The target was a type II toxin-antitoxin system RelE/ParE family toxin from Pseudomonadota, or possibly one domain of it. The binding site combined the N-terminal strand with a neighboring helical surface, and the binder was a nanobody.

Target sequence: MTYELAFVESALKEWRKLAAPLREQFKAKLRERLVRPHVPSARLHGLPDCYKIKLRAAGYRLVYQVDDKIVLVTVIAVGKRSKSDVYRAAEGRAKR

Starting nanobody: EVQLVESGGGLVQAGGSLRLSCVASGIFLGFDSMAWYRQPPGNERDWVATIKIRRIKYADSVKGRFTVSRDNAKNTLYLQMNSLEPEDTATYYCWDYIDNIWGQGTLVTVSS

The predicted pose of the binder on its target:
Amino acid sequence: MTYELAFVESALKEWRKLAAPLREQFKAKLRERLVRPHVPSARLHGLPDCYKIKLRAAGYRLVYQVDDKIVLVTVIAVGKRSKSDVYRAAEGRAKR
Amino acid sequence: EVQLVESGGGLVQAGGSLRLSCVASGIFLGFDSMAWYRQPPGNERDWVATIKIRRIKYADSVKGRFTVSRDNAKNTLYLQMNSLEPEDTATYYCWDYIDNIWGQGTLVTVSS
């Protein structure tokens, strides 16, 4: 079963600012997550059903939230890894 | 990178039917973030339909006449156009609004 993909508007704006090679790398990983979105090692504790995708060499992160009731994966933040940027954006955007 | 190529346009008489295709290439996440738009001659682009895995929405002007479908094995999105009217004359585009990528368009001309 493949989950539907959506972006919150702010995350879509962040996505479109990425260089194309970064978007292609994230797309490859998202394709895998849309089939099996619950990845325990990637879970963000403190945020309901949120998970991260890392592009380690580039230092970028993507955060998505899973809703099993409607079979939906929603990207809620995309950006460079820093202590505050991507994860703080995700905290303000995740549904409780 | 995603590339989109539309085909299937042409000349058809009013009341006729055409089936448009949009073939996607590159890394593709399915057709859950795609739309069909059309641009009548001398006018701006108008929304036709938004395509998601589990839901499709249509503009009021095409409801009941146009149907979207897809073939994931071929990475192809279809627009079946029935009961065509002269006001349906336009260049039809598919759009990936995640990456903001447009196809080149395919011209549909409906004669009275």

All structures were modeled, and every binding effect was a prediction rather than a measurement. Numbering ran sequentially along each chain, not by an antibody scheme.

Initially, the binder's CDR1 loop lay against target Leu5 and the helix bearing Lys27 and Arg31. CDR2 met target Glu4 and Val71, while CDR3 reached target Phe7, Trp15, Arg16, Arg23 and Lys27. Each step was compared with the baseline, the best design up to that point.

## Step 1

I53Y+R54Y+I98D greatly reduced predicted binding. In the starting binder, Ile53 had rested against target Glu4, Arg54 against Val71, and Ile98 against Phe7 and Trp15. The variant could not be placed reliably, so its contacts were unknown. Either the two rings in CDR2 or the charge beside the target's aromatic residues could have been responsible.

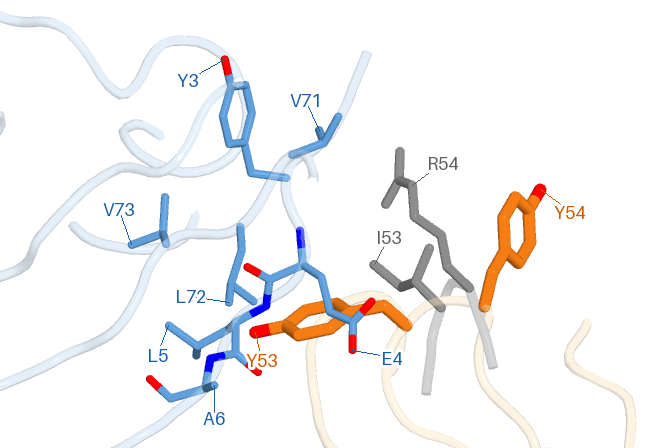
R54Y+I53Y overlaid on the baseline pose, with old side chains gray, new ones orange and target residues, including Glu4 and Val71, blue. Each close-up shows one of several predicted models, with close polar atoms joined by dashes; the text goes by what most predictions agree on, which may be fewer bonds.

## Step 2

Predicted binding was also sharply reduced by I27K+I98D, and no dependable complex emerged. Binder Ile27 had lain against target Glu24, Lys27 and Ala28. The recurrence of I98D suggested that a carboxylate, which is costly to remove from water, suited the aromatic patch poorly, although it was never tested alone.

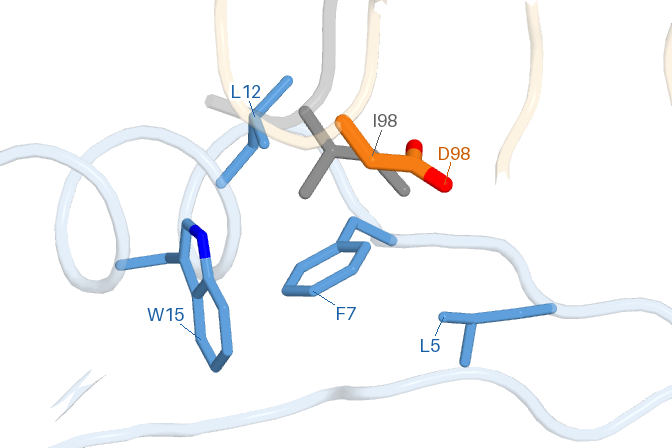
I98D overlaid on the baseline pose near target Phe7, Leu12 and Trp15.

## Step 3

F31I+D32P+K52R greatly improved predicted binding and became the baseline. Binder Phe31 had made no steady contact, but in a shifted pose Ile31 nestled among target Leu5, Lys27, Leu30, Arg31 and Leu34. Binder Arg52 kept the lysine's contact with target Glu4, adding a salt bridge to it and a hydrogen bond to the Leu5 backbone. Binder Pro32 gave up the aspartate's contacts with those two residues. The new hydrophobic packing and the polar bonds to the strand plausibly both helped.

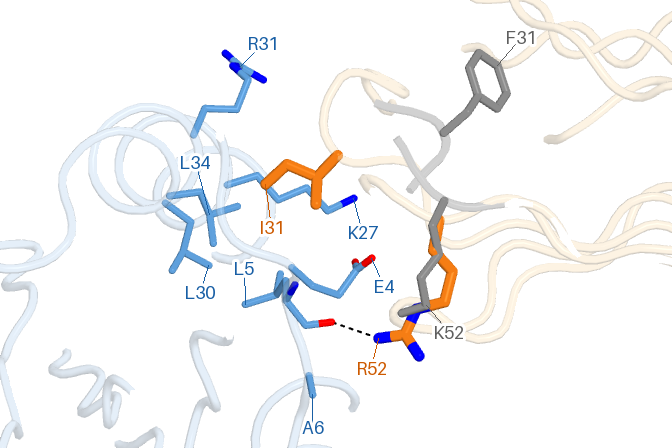
F31I+K52R near target Glu4, Leu5, Leu30 and Leu34, with the old binder overlaid on the new pose.

## Step 4

With G26D+R54K+D99S, predicted binding was greatly reduced, and the pose was uncertain. Binder Asp99 had formed salt bridges with target Arg23 and Lys27, which serine cannot make, and a hydrogen bond with Trp15. The replacements also removed binder Arg54, by then bonded to the target's Thr2 backbone, and put an acid near target Glu24.

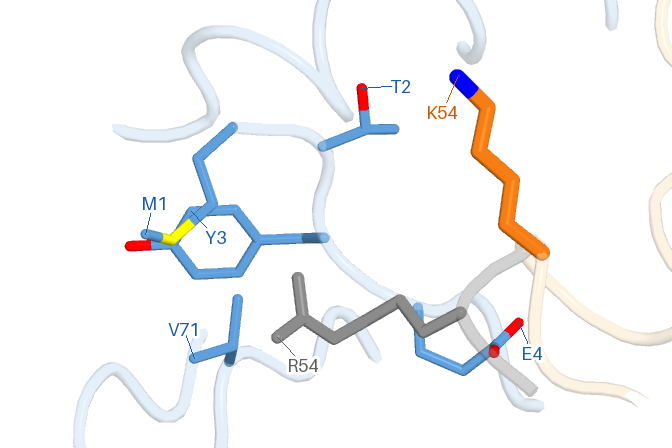
R54K overlaid on the baseline pose near target Thr2, Tyr3, Glu4 and Val71.

## Step 5

I27Y+F28W+D99E strongly reduced predicted binding. Binder Glu99 retained both salt bridges but lost the bond to target Trp15, suggesting that length mattered as well as charge. In CDR1, Tyr27 and Trp28 lost their predecessors' contacts with target Glu24, and CDR2 lost hydrogen bonds to the strand, so the cause was not isolated.

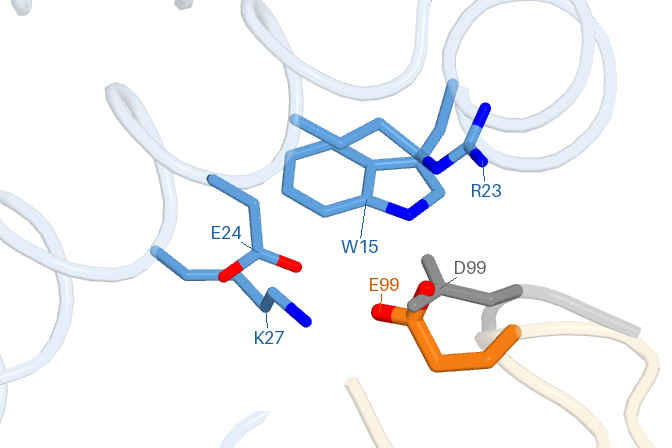
D99E with target Trp15, Arg23, Glu24 and Lys27.

## Step 6

A large reduction in predicted binding followed I31F+R52G+N100D. The pose shifted, neither Phe31 nor Gly52 of the binder held a steady contact, and Asp100 only grazed target Arg16. This mirrored step 3, consistent with isoleucine fitting the leucine-rich patch better than phenylalanine and with arginine securing the strand.

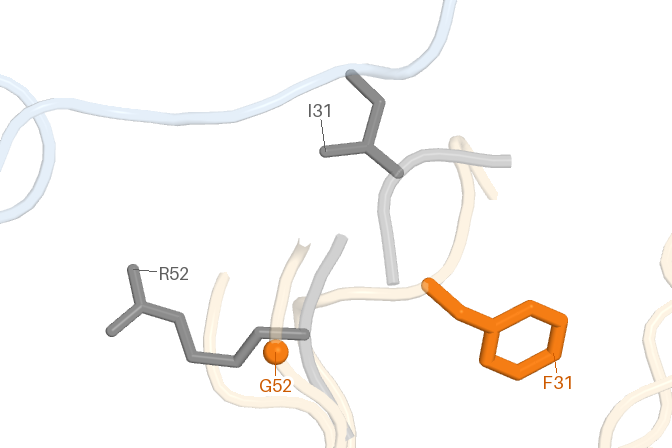
I31F+R52G, with the old binder overlaid on the new pose and no target residue near enough to draw.

## Step 7

I27S+D96E reduced predicted binding. Binder Ser27 gained a hydrogen bond to target Glu24, while Glu96 lost a marginal contact with target Lys27. Elsewhere, binder Arg52 lost its bond to target Leu5, and Asp99 its packing against target Arg23. These indirect losses may have outweighed the new bond.

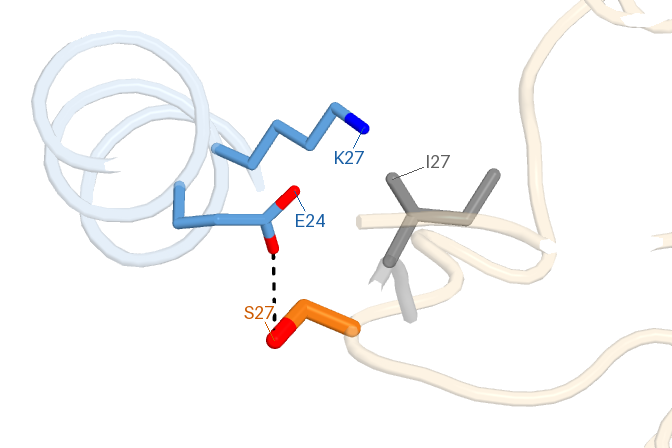
I27S beside target Glu24 and Lys27.

## Step 8

Predicted binding was much reduced by I53M+R54K+D99S, which yielded no reliable pose. Binder Ile53 and Arg54 had both made backbone hydrogen bonds to target Glu4. As in step 4, removing the binder's Asp99 salt bridges was a likely cost, but both steps also included R54K.

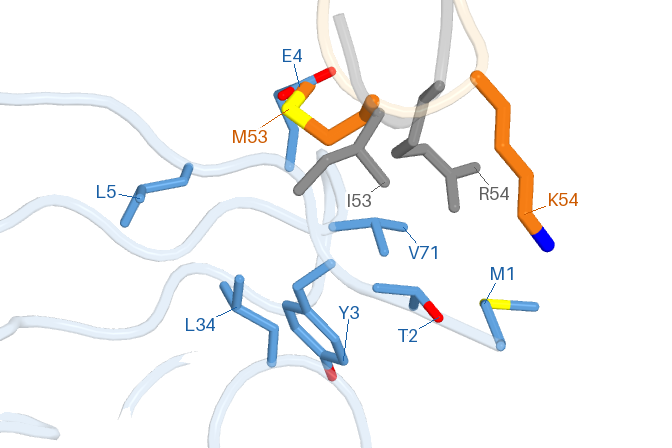
I53M+R54K overlaid on the baseline pose near target Thr2, Tyr3 and Glu4.

## Step 9

I27K+Y97I+N100W left predicted binding greatly reduced. Binder Ile97 still touched target Leu12 but lacked the backbone bond to Arg16, and binder Trp100 spread across target Arg16 and Arg23. The pose shifted, bringing the binder's Lys27 backbone to target Arg31 and costing binder Ile31 part of its helix packing. The new contacts apparently did not compensate.

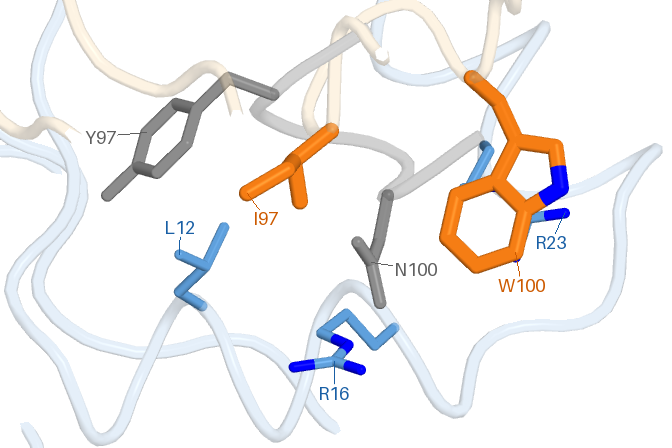
Y97I+N100W with target Leu12, Arg16 and Arg23.

## Step 10

F28D+L29I improved predicted binding, and both replacements were carried forward. Where binder Phe28 had leaned on target Arg31, Asp28 formed a salt bridge, and its backbone bonded to target Lys27 as well as Glu24. Binder Ile98 also gained contact with target Leu12. Since binder position 29 had no steady contact before or after, charge pairing was the likelier explanation.

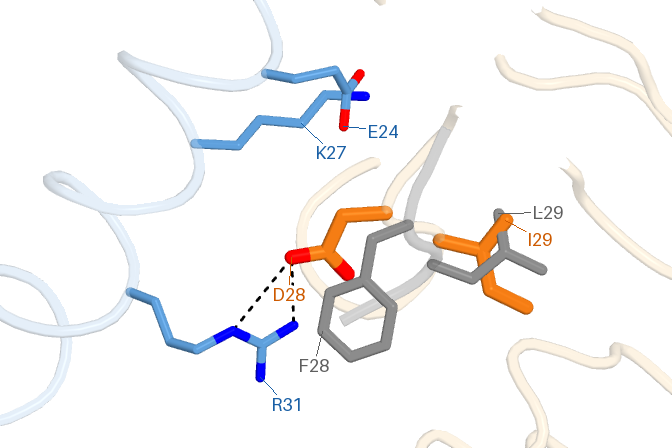
F28D+L29I near target Glu24, Lys27 and Arg31.

## Step 11

Predicted binding improved with P32D+S33R+N100D, which became the baseline. Binder Pro32 had only brushed target Lys27, whereas the restored Asp32 formed a salt bridge with it that the starting design had lacked. Binder Arg33 made no steady contact, and Asp100 lay against target Arg16 as asparagine had. The added acids plausibly complemented this basic surface.

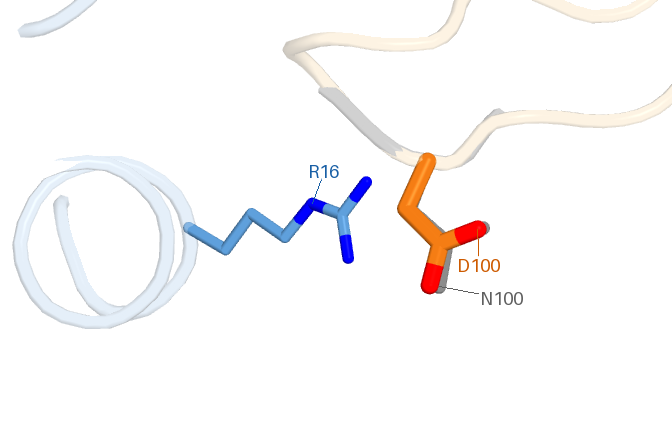
N100D beside target Arg16.

## Step 12

R55F+Y97R+D100N left predicted binding essentially unchanged, and the baseline was retained. Binder Phe55 made fuller contact with target Glu4, and Asn100 stayed against target Arg16. However, binder Arg97 lost the tyrosine's contact with target Leu12, and Ile98 its backbone bond to target Arg16. The gain and losses may have canceled.

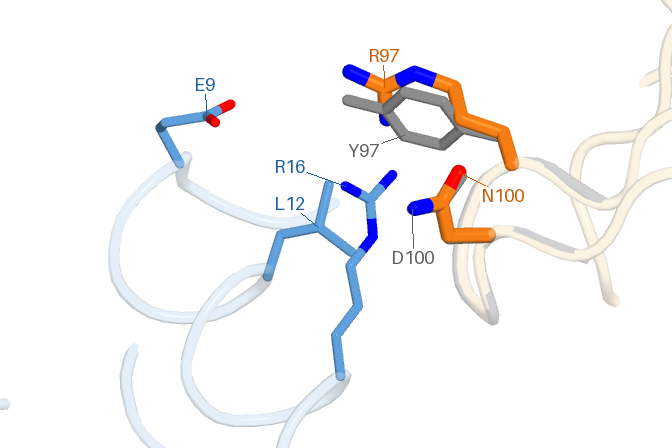
Y97R+D100N with target Glu9, Leu12 and Arg16.

## Step 13

R52K+I53R+R54Y reduced predicted binding. Binder Lys52 reproduced the arginine's contacts, but Arg53 and Tyr54 lost the backbone bonds to target Glu4, although both contacted Thr2. Binder Asp32 also lost its salt bridge. These losses seemed a likelier cause than the exchange of one positive side chain for another.

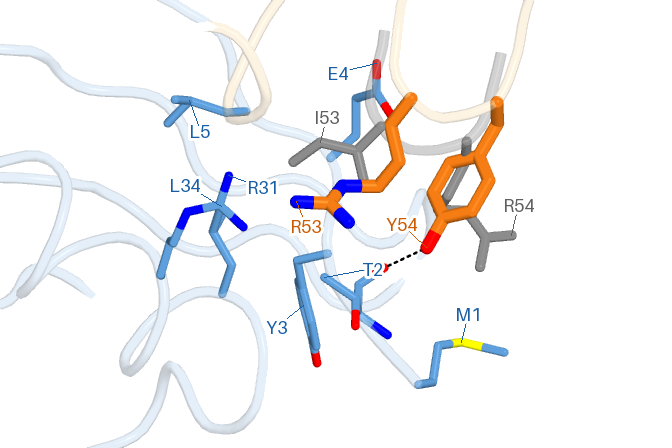
I53R+R54Y near target Thr2, Tyr3 and Glu4.

## Step 14

After G26R+R52Q+I53N, predicted binding was greatly reduced. The binder's neutral Gln52 kept neither the salt bridge to target Glu4 nor the bond to Leu5, and binder positions 53 and 54 lost their backbone bonds. Binder Arg26, like glycine, scarcely reached target Glu24, which pointed to CDR2 as the source.

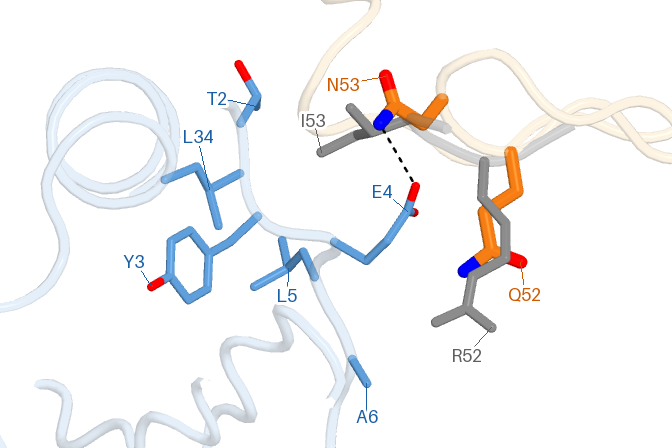
I53N+R52Q near target Thr2, Glu4 and Leu5.

## Step 15

I56T+Y97P+D100N resulted in reduced predicted binding. Binder Pro97 kept the backbone bond to target Arg16 but no longer touched Leu12, while contacts at binder positions 56 and 100 were unaltered. The binder's Asp32 and Arg52 lost their salt bridges, a distant effect that the local contacts did not explain.

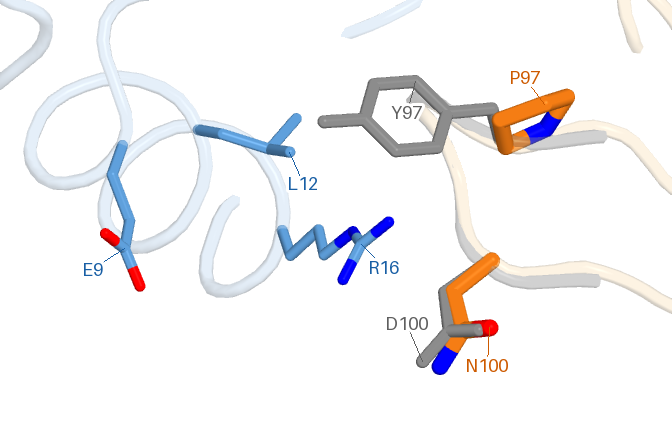
Y97P+D100N with target Glu9, Leu12 and Arg16.

## Step 16

Predicted binding was sharply reduced by D32P+R55K+D99S. Binder Pro32 lost the salt bridge to target Lys27, and Ser99 kept only a faint contact with target Arg23 in place of the aspartate's network. Binder position 55 stayed marginal. Removing both acidic partners of target Lys27 probably accounted for much of the decline.

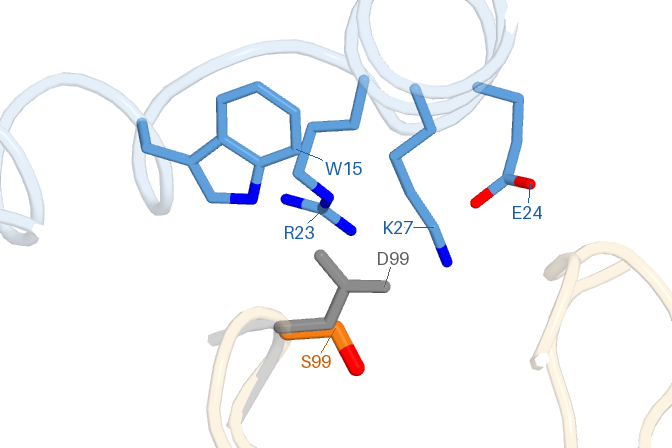
D99S with target Trp15, Arg23, Glu24 and Lys27.

## Step 17

Y97K+I98L+D99R greatly reduced predicted binding, leaving no trustworthy pose. These binder positions had covered target Phe7, Leu12 and Trp15 and paired with Arg23 and Lys27. Positive charges in CDR3 would be expected to repel that basic surface, and the effect of leucine could not be separated.

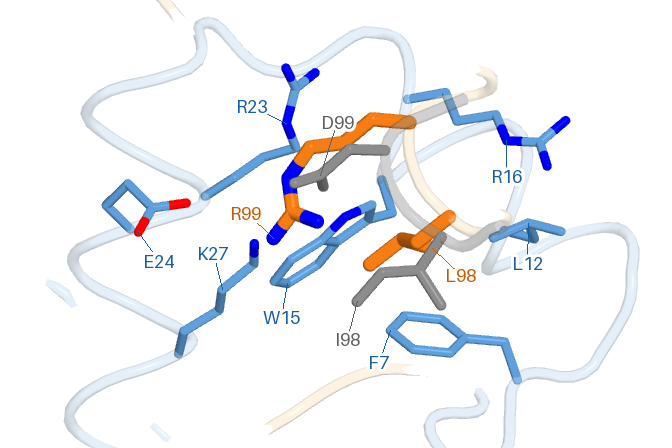
I98L+D99R overlaid on the baseline pose near target Phe7, Trp15, Arg23 and Lys27.

## Step 18

With I31R+I53L, predicted binding was strongly reduced, and the binder's placement was unresolved. Binder Ile31 had sat against target Leu5 and Leu34, flanked by Lys27 and Arg31, a setting probably too hydrophobic and positive for arginine. Reshaping binder position 53 beside target Thr2 may also have contributed.

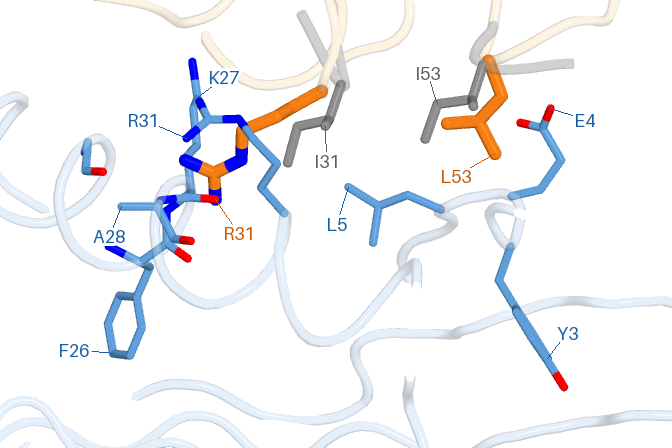
I31R+I53L overlaid on the baseline pose near target Glu4, Leu5, Lys27 and Arg31.

## Step 19

D28Y+I53S+R54L produced a large reduction in predicted binding. Binder Tyr28 kept its backbone bonds but traded the salt bridge with target Arg31 for simple packing. Binder Ser53 and Leu54 only skimmed target Glu4, and the binder's Asp32 lost its salt bridge. Attachment to both helix and strand thus appeared to suffer.

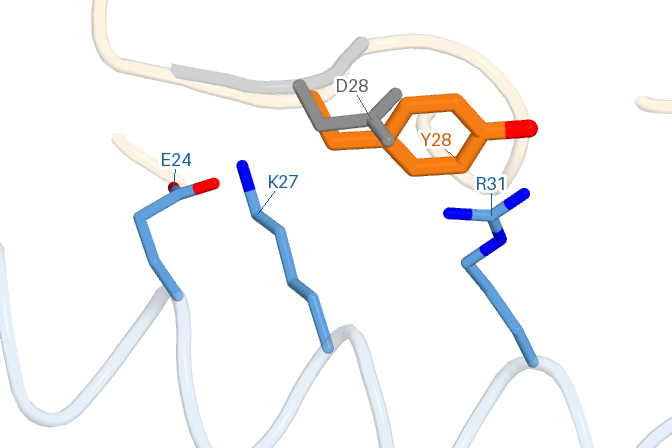
D28Y with target Glu24, Lys27 and Arg31.

## The final design and the target's preferences

The best design was the baseline from step 11, with predicted binding greatly improved over the start. It carried F28D+L29I+F31I+S33R+K52R+N100D, position 32 having returned to aspartate.

Final nanobody: EVQLVESGGGLVQAGGSLRLSCVASGIDIGIDRMAWYRQPPGNERDWVATIRIRRIKYADSVKGRFTVSRDNAKNTLYLQMNSLEPEDTATYYCWDYIDDIWGQGTLVTVSS

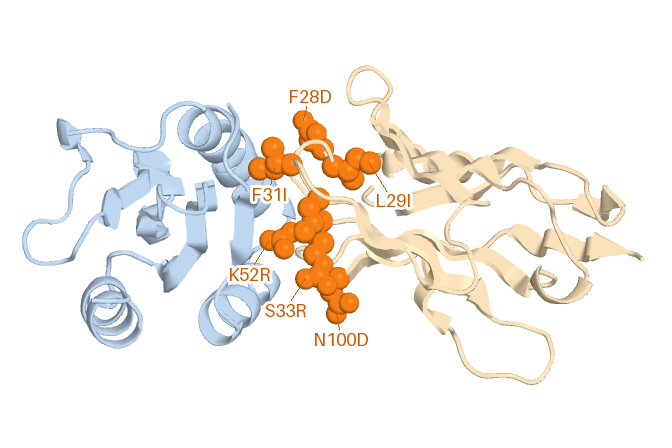
The final complex, with the target pale blue, the binder pale orange and side chains that differ from the start as orange spheres.

The predictions favored a binder that met the target's basic helix with short acidic side chains: Asp28 for target Arg31, Asp32 for target Lys27, and Asp99 for target Arg23 and Lys27 along with nearby Trp15. They also favored branched hydrophobic residues, with binder Ile31 against target Leu5 and Leu34, and binder Ile98 against target Phe7, Leu12 and Trp15. At the strand, the preferred arrangement was a positive residue at binder position 52 facing target Glu4, supported by backbone bonds from binder Ile53 and Arg54. Binder positions 55, 97 and 100 tolerated some variation.

The predictions disfavored removing or reversing the charge at binder position 99, an acid at 98, phenylalanine or arginine at 31, a neutral residue at 52, and replacements at 53 and 54 that loosened the backbone pairing. Because every step combined replacements, each preference remained an inference.